A binder for this site on a bacterial DUF4442 domain-containing protein faces a mixed chemical problem: a hydrophobic patch spans a helix and neighboring strands, with acidic and basic side chains along its border. All structures and binding effects here come from evaluating computer-built interfaces, not from measurement.

Target sequence: MVQVPMIGYLAPKVIELNEHRCEILIPLRRRSRNHLSSMYFGALCVGADCAGGLIAFEEAARSEIPVSIVFKSIRGDFLKRPEADVHFVCEDGKKTRTLIELAVASGERKEQAVEILAYTTNPNKEIVARFELMLSVKARKKS

Starting minibinder, with three helices: DRVLDELNYLLDKFASGELTAEEVDREFQALLDYLEAEGSEESKQAIRHVEAFKGFIARWVANQ

Computed backbone of the complex, before any changes:
């Protein structure tokens, strides 16, 4: 319930989506800002989930065999205070495609971490956080 | 990318509450129907983008 209002509150925008890379922008607005004028850690987690999630579903759409995608966990390292709009980039598209192909070929659940980097660009590009999403994939069968 | 712009528009309307998850899903399906009928290689690429957004939003809804 709360999750849907939270994503709406953050106004995420997909800047790029292709077979290699997904980039998400979350603007630093009063809605995403904590009392120290920095983006909430929870907002950073949502941005990372969007970036890793969208590219995973993009790669899953390539599979003729339907797959089940689960994100079992998220880990994040907060490196700098994000005091501007934050970009979230996942560049693990090919790695994810390989994982999906292995899951389909074997019929077994396959898992790997994908990395998302969060950065600001104003005035210079600075990495503000690093995330790992644990991606778990299995070929779908009727239950 | 015109398809990505449309998908961001729909994501924005879902995120703002202006469209319900069901209304957004109908828009995704209408877009898929159009792209499948067109049949070009560019449309096949665009279909993958639509499927990605559709699956992602469905996961968000299911995890409420």

Each step modifies the best design so far and is compared with it.

## Step 1

What do R48Y in helix 3 and Q64N at the binder's tail do?

They are expected to help, and both are kept. Tyr48 lies against target Ala61 and Arg62 as arginine did, plausibly without the charge repulsion, and binder Gln45 gains a hydrogen bond to that Arg62. Asn64 makes no lasting contact, though neither substitution is tested alone.

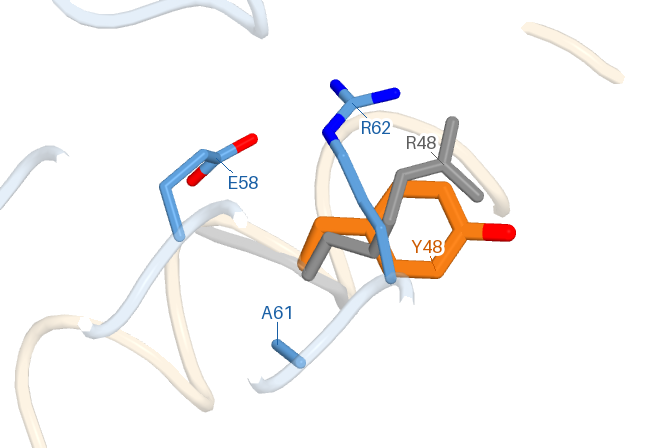
R48Y beside target Glu58, Ala61 and Arg62, with the old side chain gray, the new one orange and target residues blue. Dashes in these pictures mark polar contacts in a single prediction; only those that persist from model to model count as bonds in the text.

## Step 2

How do N8L in helix 1 and H49S in helix 3 fare?

Predicted affinity falls sharply, and the binder cannot be placed reliably. Asn8 had hydrogen-bonded to the target's Val14 backbone, and His49 to its Glu58. Leucine's side chain cannot form such bonds, and serine may be too short.

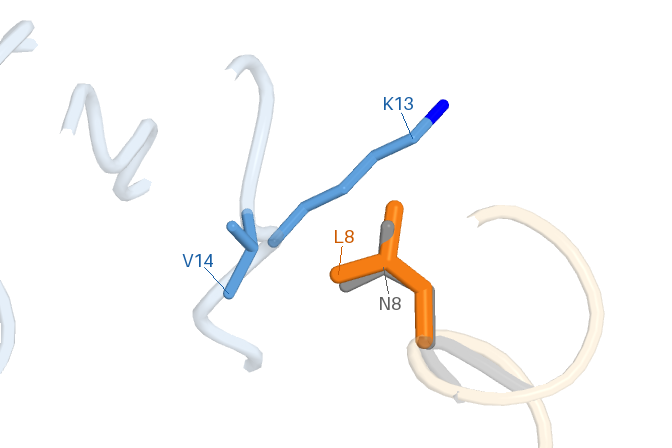
N8L overlaid on the earlier pose, near target Lys13 and Val14.

## Step 3

What follows from N8W with G55I in helix 3?

The design ranks far lower, with no trustworthy binding geometry. Losing Asn8's bond to the target backbone is a possible cause, as is added bulk beside target Phe57.

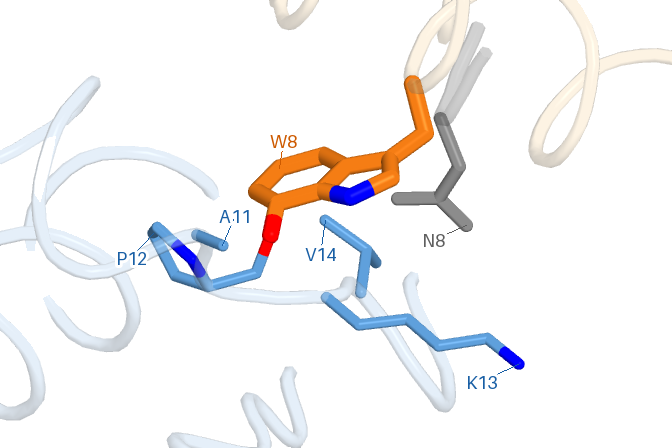
N8W near target Pro12, Lys13 and Val14.

## Step 4

How does the design respond to Y48D and G55Y?

Computed binding goes down steeply. Asp48 forms a salt bridge with target Arg62 but sits near target Glu58, which probably repels it. Tyr55 meets target Phe57, while binder Gln45 loses its hydrogen bond.

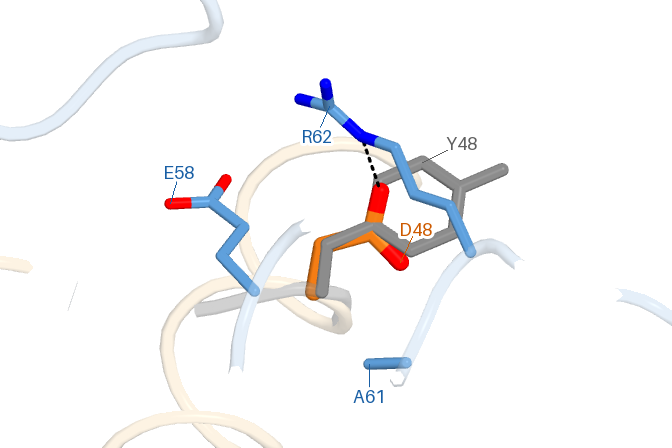
Y48D with target Glu58, Ala61 and Arg62.

## Step 5

What does F56V in helix 3 do?

Predicted affinity holds about level, and Phe56 stays. The ring touches target Ile7, Cys50 and Leu54; valine touches target Gly53, Leu54 and Phe57. New contacts elsewhere, including a hydrogen bond from binder Trp60 to target Asp49, may offset the smaller side chain.

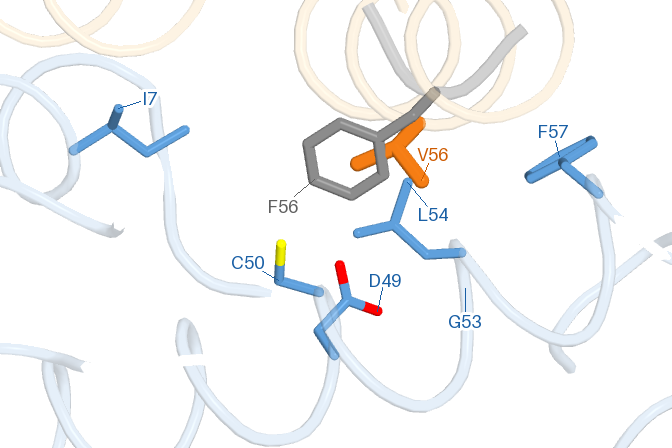
F56V among target Ile7, Cys50, Gly53, Leu54 and Phe57.

## Step 6

What is the effect of A15F in helix 1?

It is predicted to boost binding and is carried forward. Alanine met target Ile7 and Gly8, whereas phenylalanine meets Ile7 and Pro12, probably burying more nonpolar surface.

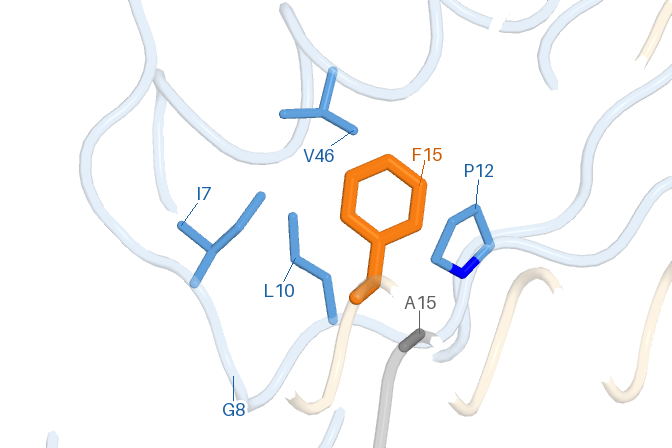
A15F near target Ile7, Gly8 and Pro12.

## Step 7

Where do L11F in helix 1 and L35Y in helix 2 leave the design?

It ranks higher, and both stay. Position 11 trades target Pro12 for Val14 and Leu54, hydrophobic partners suited to a ring. Tyr35 has no persistent target contact, so Phe11 is the likelier, though unproven, contributor.

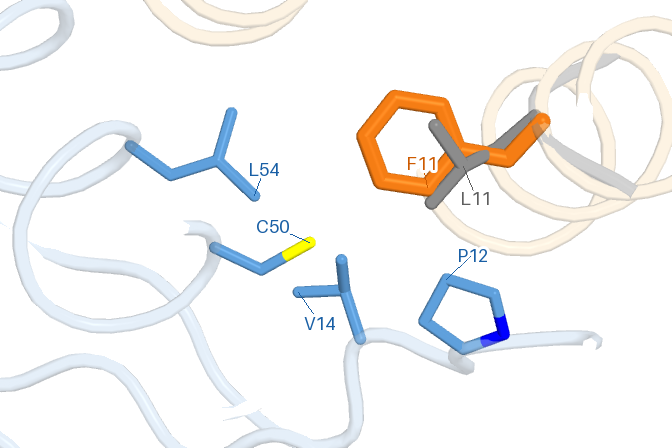
L11F with target Pro12, Val14, Cys50 and Leu54.

## Step 8

What happens with F15M?

Computed binding hardly moves, so Phe15 remains. Methionine, also hydrophobic, preserves the contact with target Pro12, which may suffice even though binder Phe11 loses target Val14 and Leu54.

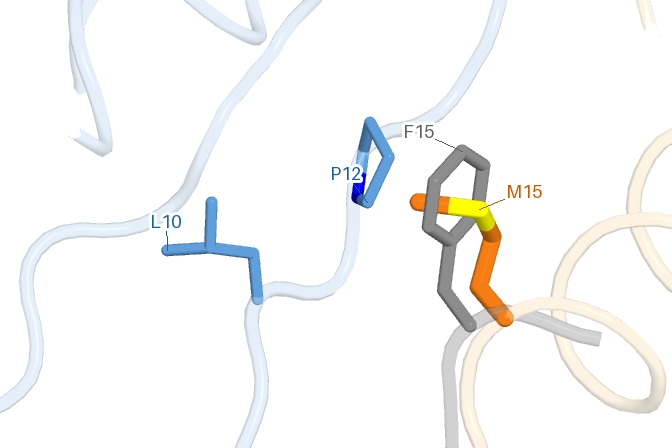
F15M beside target Leu10 and Pro12.

## Step 9

How do Q45E, I57V, R59N and W60Y, all in helix 3, work out?

Predicted affinity rises, and all are adopted. Glu45 replaces a hydrogen bond to target Arg62 with a salt bridge, binder Lys44 pairs with target Glu64, and binder Phe15 reaches target Val46 and Cys50. These gains apparently outweigh losing Arg59's bridge to target Asp49. Asn59 still touches target Phe57, Tyr60 only grazes the surface, and Val57 makes no stable contact.

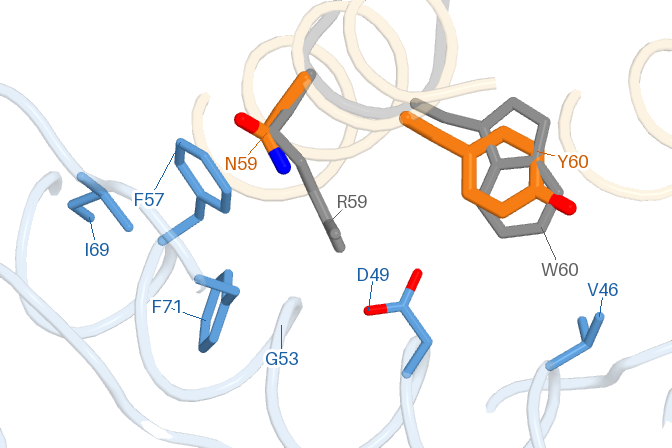
R59N and W60Y near target Val46, Asp49, Phe57 and Phe71.

## Step 10

What comes of Y48E, A52I, F53L and Y60R?

The set is expected to hurt badly. Glu48 gives up tyrosine's contacts with target Ala61, Arg62 and Glu64, and the salt bridges from binder Lys44 and Glu45 vanish. Leu53 retains target Leu54 but loses Val14 and Leu17. Ile52 reaching target Leu17 and Arg60 pairing with target Asp49 evidently do not compensate.

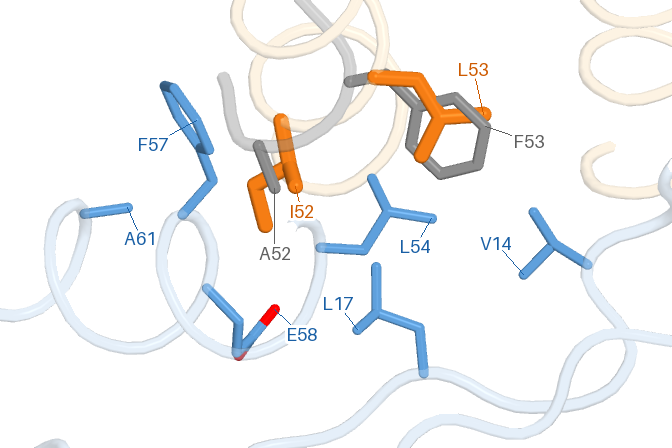
A52I and F53L with target Val14, Leu17, Leu54 and Phe57.

## Step 11

How do L4P, S16T, E45L and Y48H compare?

The variant ranks lower. His48 lacks tyrosine's hydrogen bond to target Glu64, Leu45 cannot pair with target Arg62, and binder Lys44 loses its bridge, suggesting a weakened polar network. Pro4 and Thr16 offer little contact, and proline may also disturb helix 1.

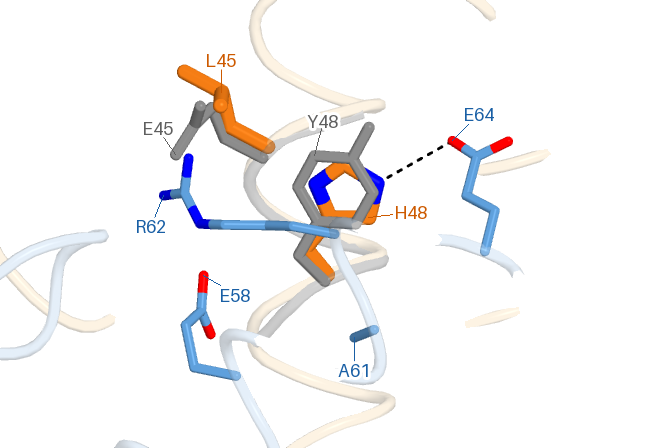
Y48H and E45L beside target Ala61, Arg62 and Glu64.

## Step 12

What results from F11G, E51L, G55V and F56E?

Computed binding goes down drastically, leaving no dependable model of the complex. Phe11 and Phe56 had both covered target Cys50 and Leu54. Removing one ring and replacing the other with a charge probably undermines this hydrophobic center, though the other substitutions may contribute.

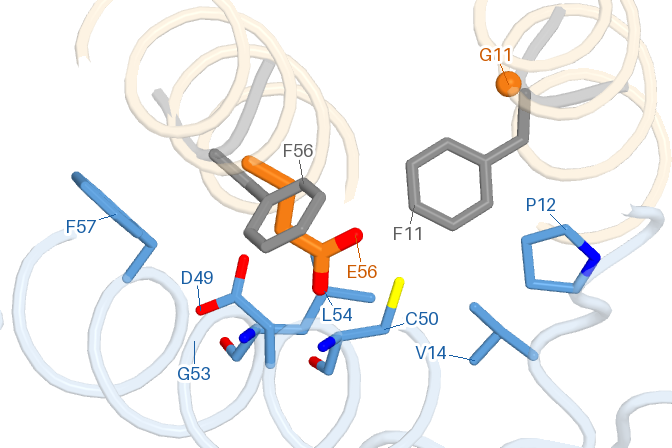
F56E and F11G overlaid on the earlier pose, near target Val14, Cys50, Leu54 and Phe57.

## Step 13

What does L4F, early in helix 1, do?

The ranking is essentially unchanged, and Leu4 stays. Leucine only brushes target Val14. Phenylalanine reaches target Leu17, but binder His49 loses that same contact, suggesting an even trade.

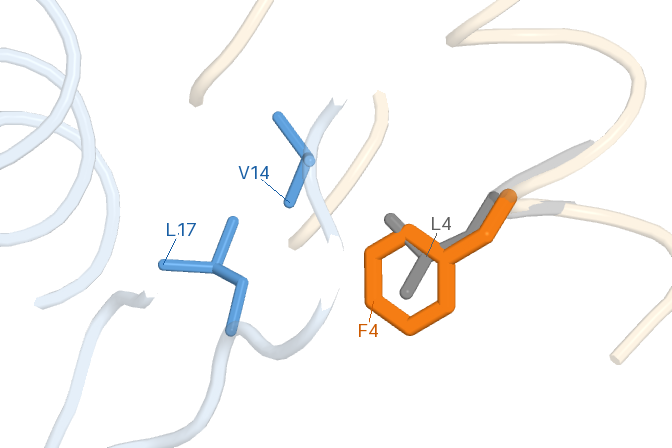
L4F near target Val14 and Leu17.

## Step 14

How does the combination F11L, F14Y, F15M and Y48E perform?

It is predicted to diminish binding greatly. Leu11 loses target Val14, Cys50 and Leu54, Met15 holds only target Pro12, and Tyr14 stays out of the interface. Glu48 bridges to target Arg62 but lies near target Glu58, while binder Lys44 and Glu45 lose their bridges. Both packing and charge pairing seem to suffer.

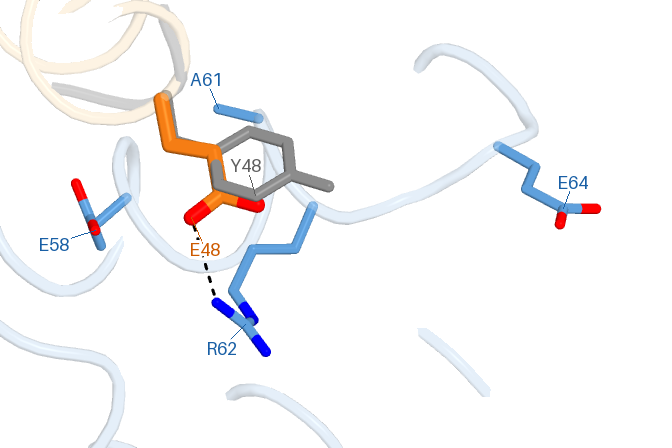
Y48E with target Glu58, Arg62 and Glu64.

## Step 15

What about E45A with H49N?

Predicted affinity stays about the same, and neither is kept. Ala45 forfeits the bridge to target Arg62. Asn49 preserves histidine's hydrogen bond to target Glu58 and adds one to the target's Leu17 backbone, perhaps balancing the loss.

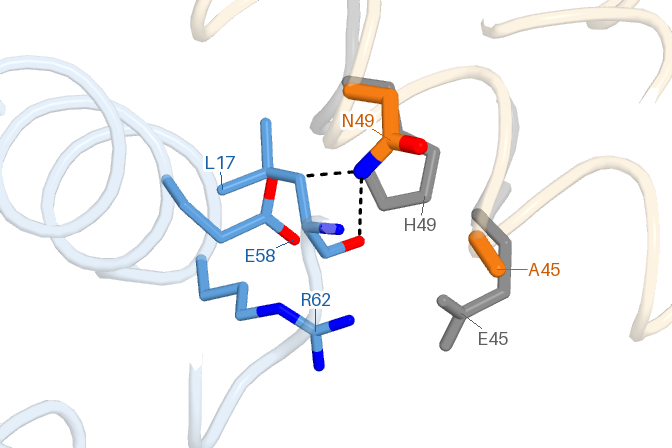
H49N and E45A near target Leu17, Glu58 and Arg62.

## Step 16

Where do S16Y, K44R, Y48E and H49V lead?

This design ranks much lower. Val49 cannot hydrogen-bond to target Glu58, and Arg44 does not maintain the bridge to target Glu64. Glu48 again pairs with target Arg62 while close to Glu58, a likely repulsion. Tyr16's new contact with target Ala11 appears insufficient to make up for this.

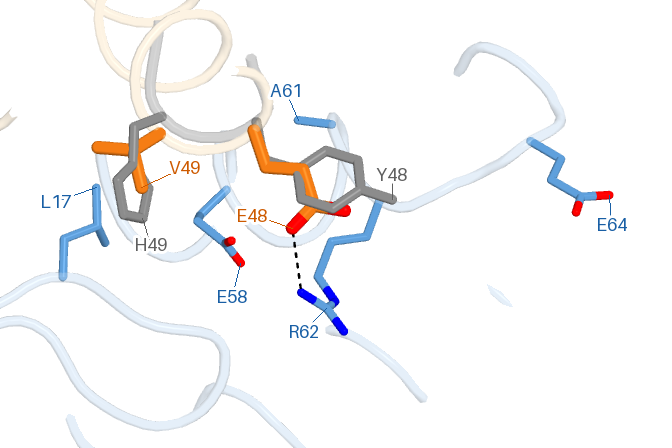
Y48E and H49V with target Leu17, Glu58, Arg62 and Glu64.

## Step 17

What is the effect of F56L?

Computed binding goes down. Leucine keeps target Cys50, Gly53 and Leu54 but loses Asp49 and Phe57, and binder Phe11, Phe15 and Lys44 also shed contacts. Valine, tolerated in an earlier design, did touch target Phe57, so shape and surroundings may matter more than size alone.

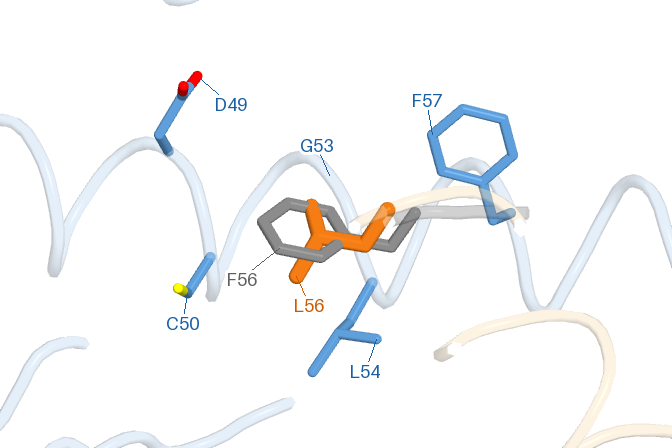
F56L among target Asp49, Cys50, Gly53, Leu54 and Phe57.

## What the target favors

The overall best design carries L11F, A15F, L35Y, Q45E, R48Y, I57V, R59N, W60Y and Q64N. It ranks far above the start, with a confidently predicted interface.

Its sequence: DRVLDELNYLFDKFFSGELTAEEVDREFQALLDYYEAEGSEESKEAIYHVEAFKGFVANYVANN

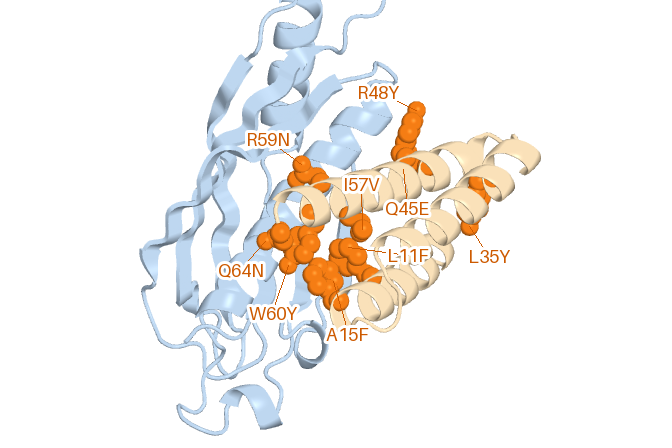
The final complex, with the target pale blue, the binder pale orange and side chains that differ from the start as orange spheres.

The predictions favor large hydrophobic side chains at binder positions 11, 15, 53 and 56, covering target Pro12, Val14, Leu17, Val46, Cys50, Leu54 and Phe57. Phenylalanine serves at each, although Met15 and Val56 are tolerated in earlier designs.

Around this center, they favor hydrogen bonds from Asn8 to the target's Val14 backbone and from histidine or asparagine at 49 to target Glu58. Tyr48 suits target Ala61, Arg62 and Glu64, flanked by salt bridges from binder Lys44 and the apparently more replaceable Glu45.

They argue against an acid at 48, stripping or charging the hydrophobic center, and nonpolar replacements at 8 or 49, though each of these warnings rests on substitutions made in combination.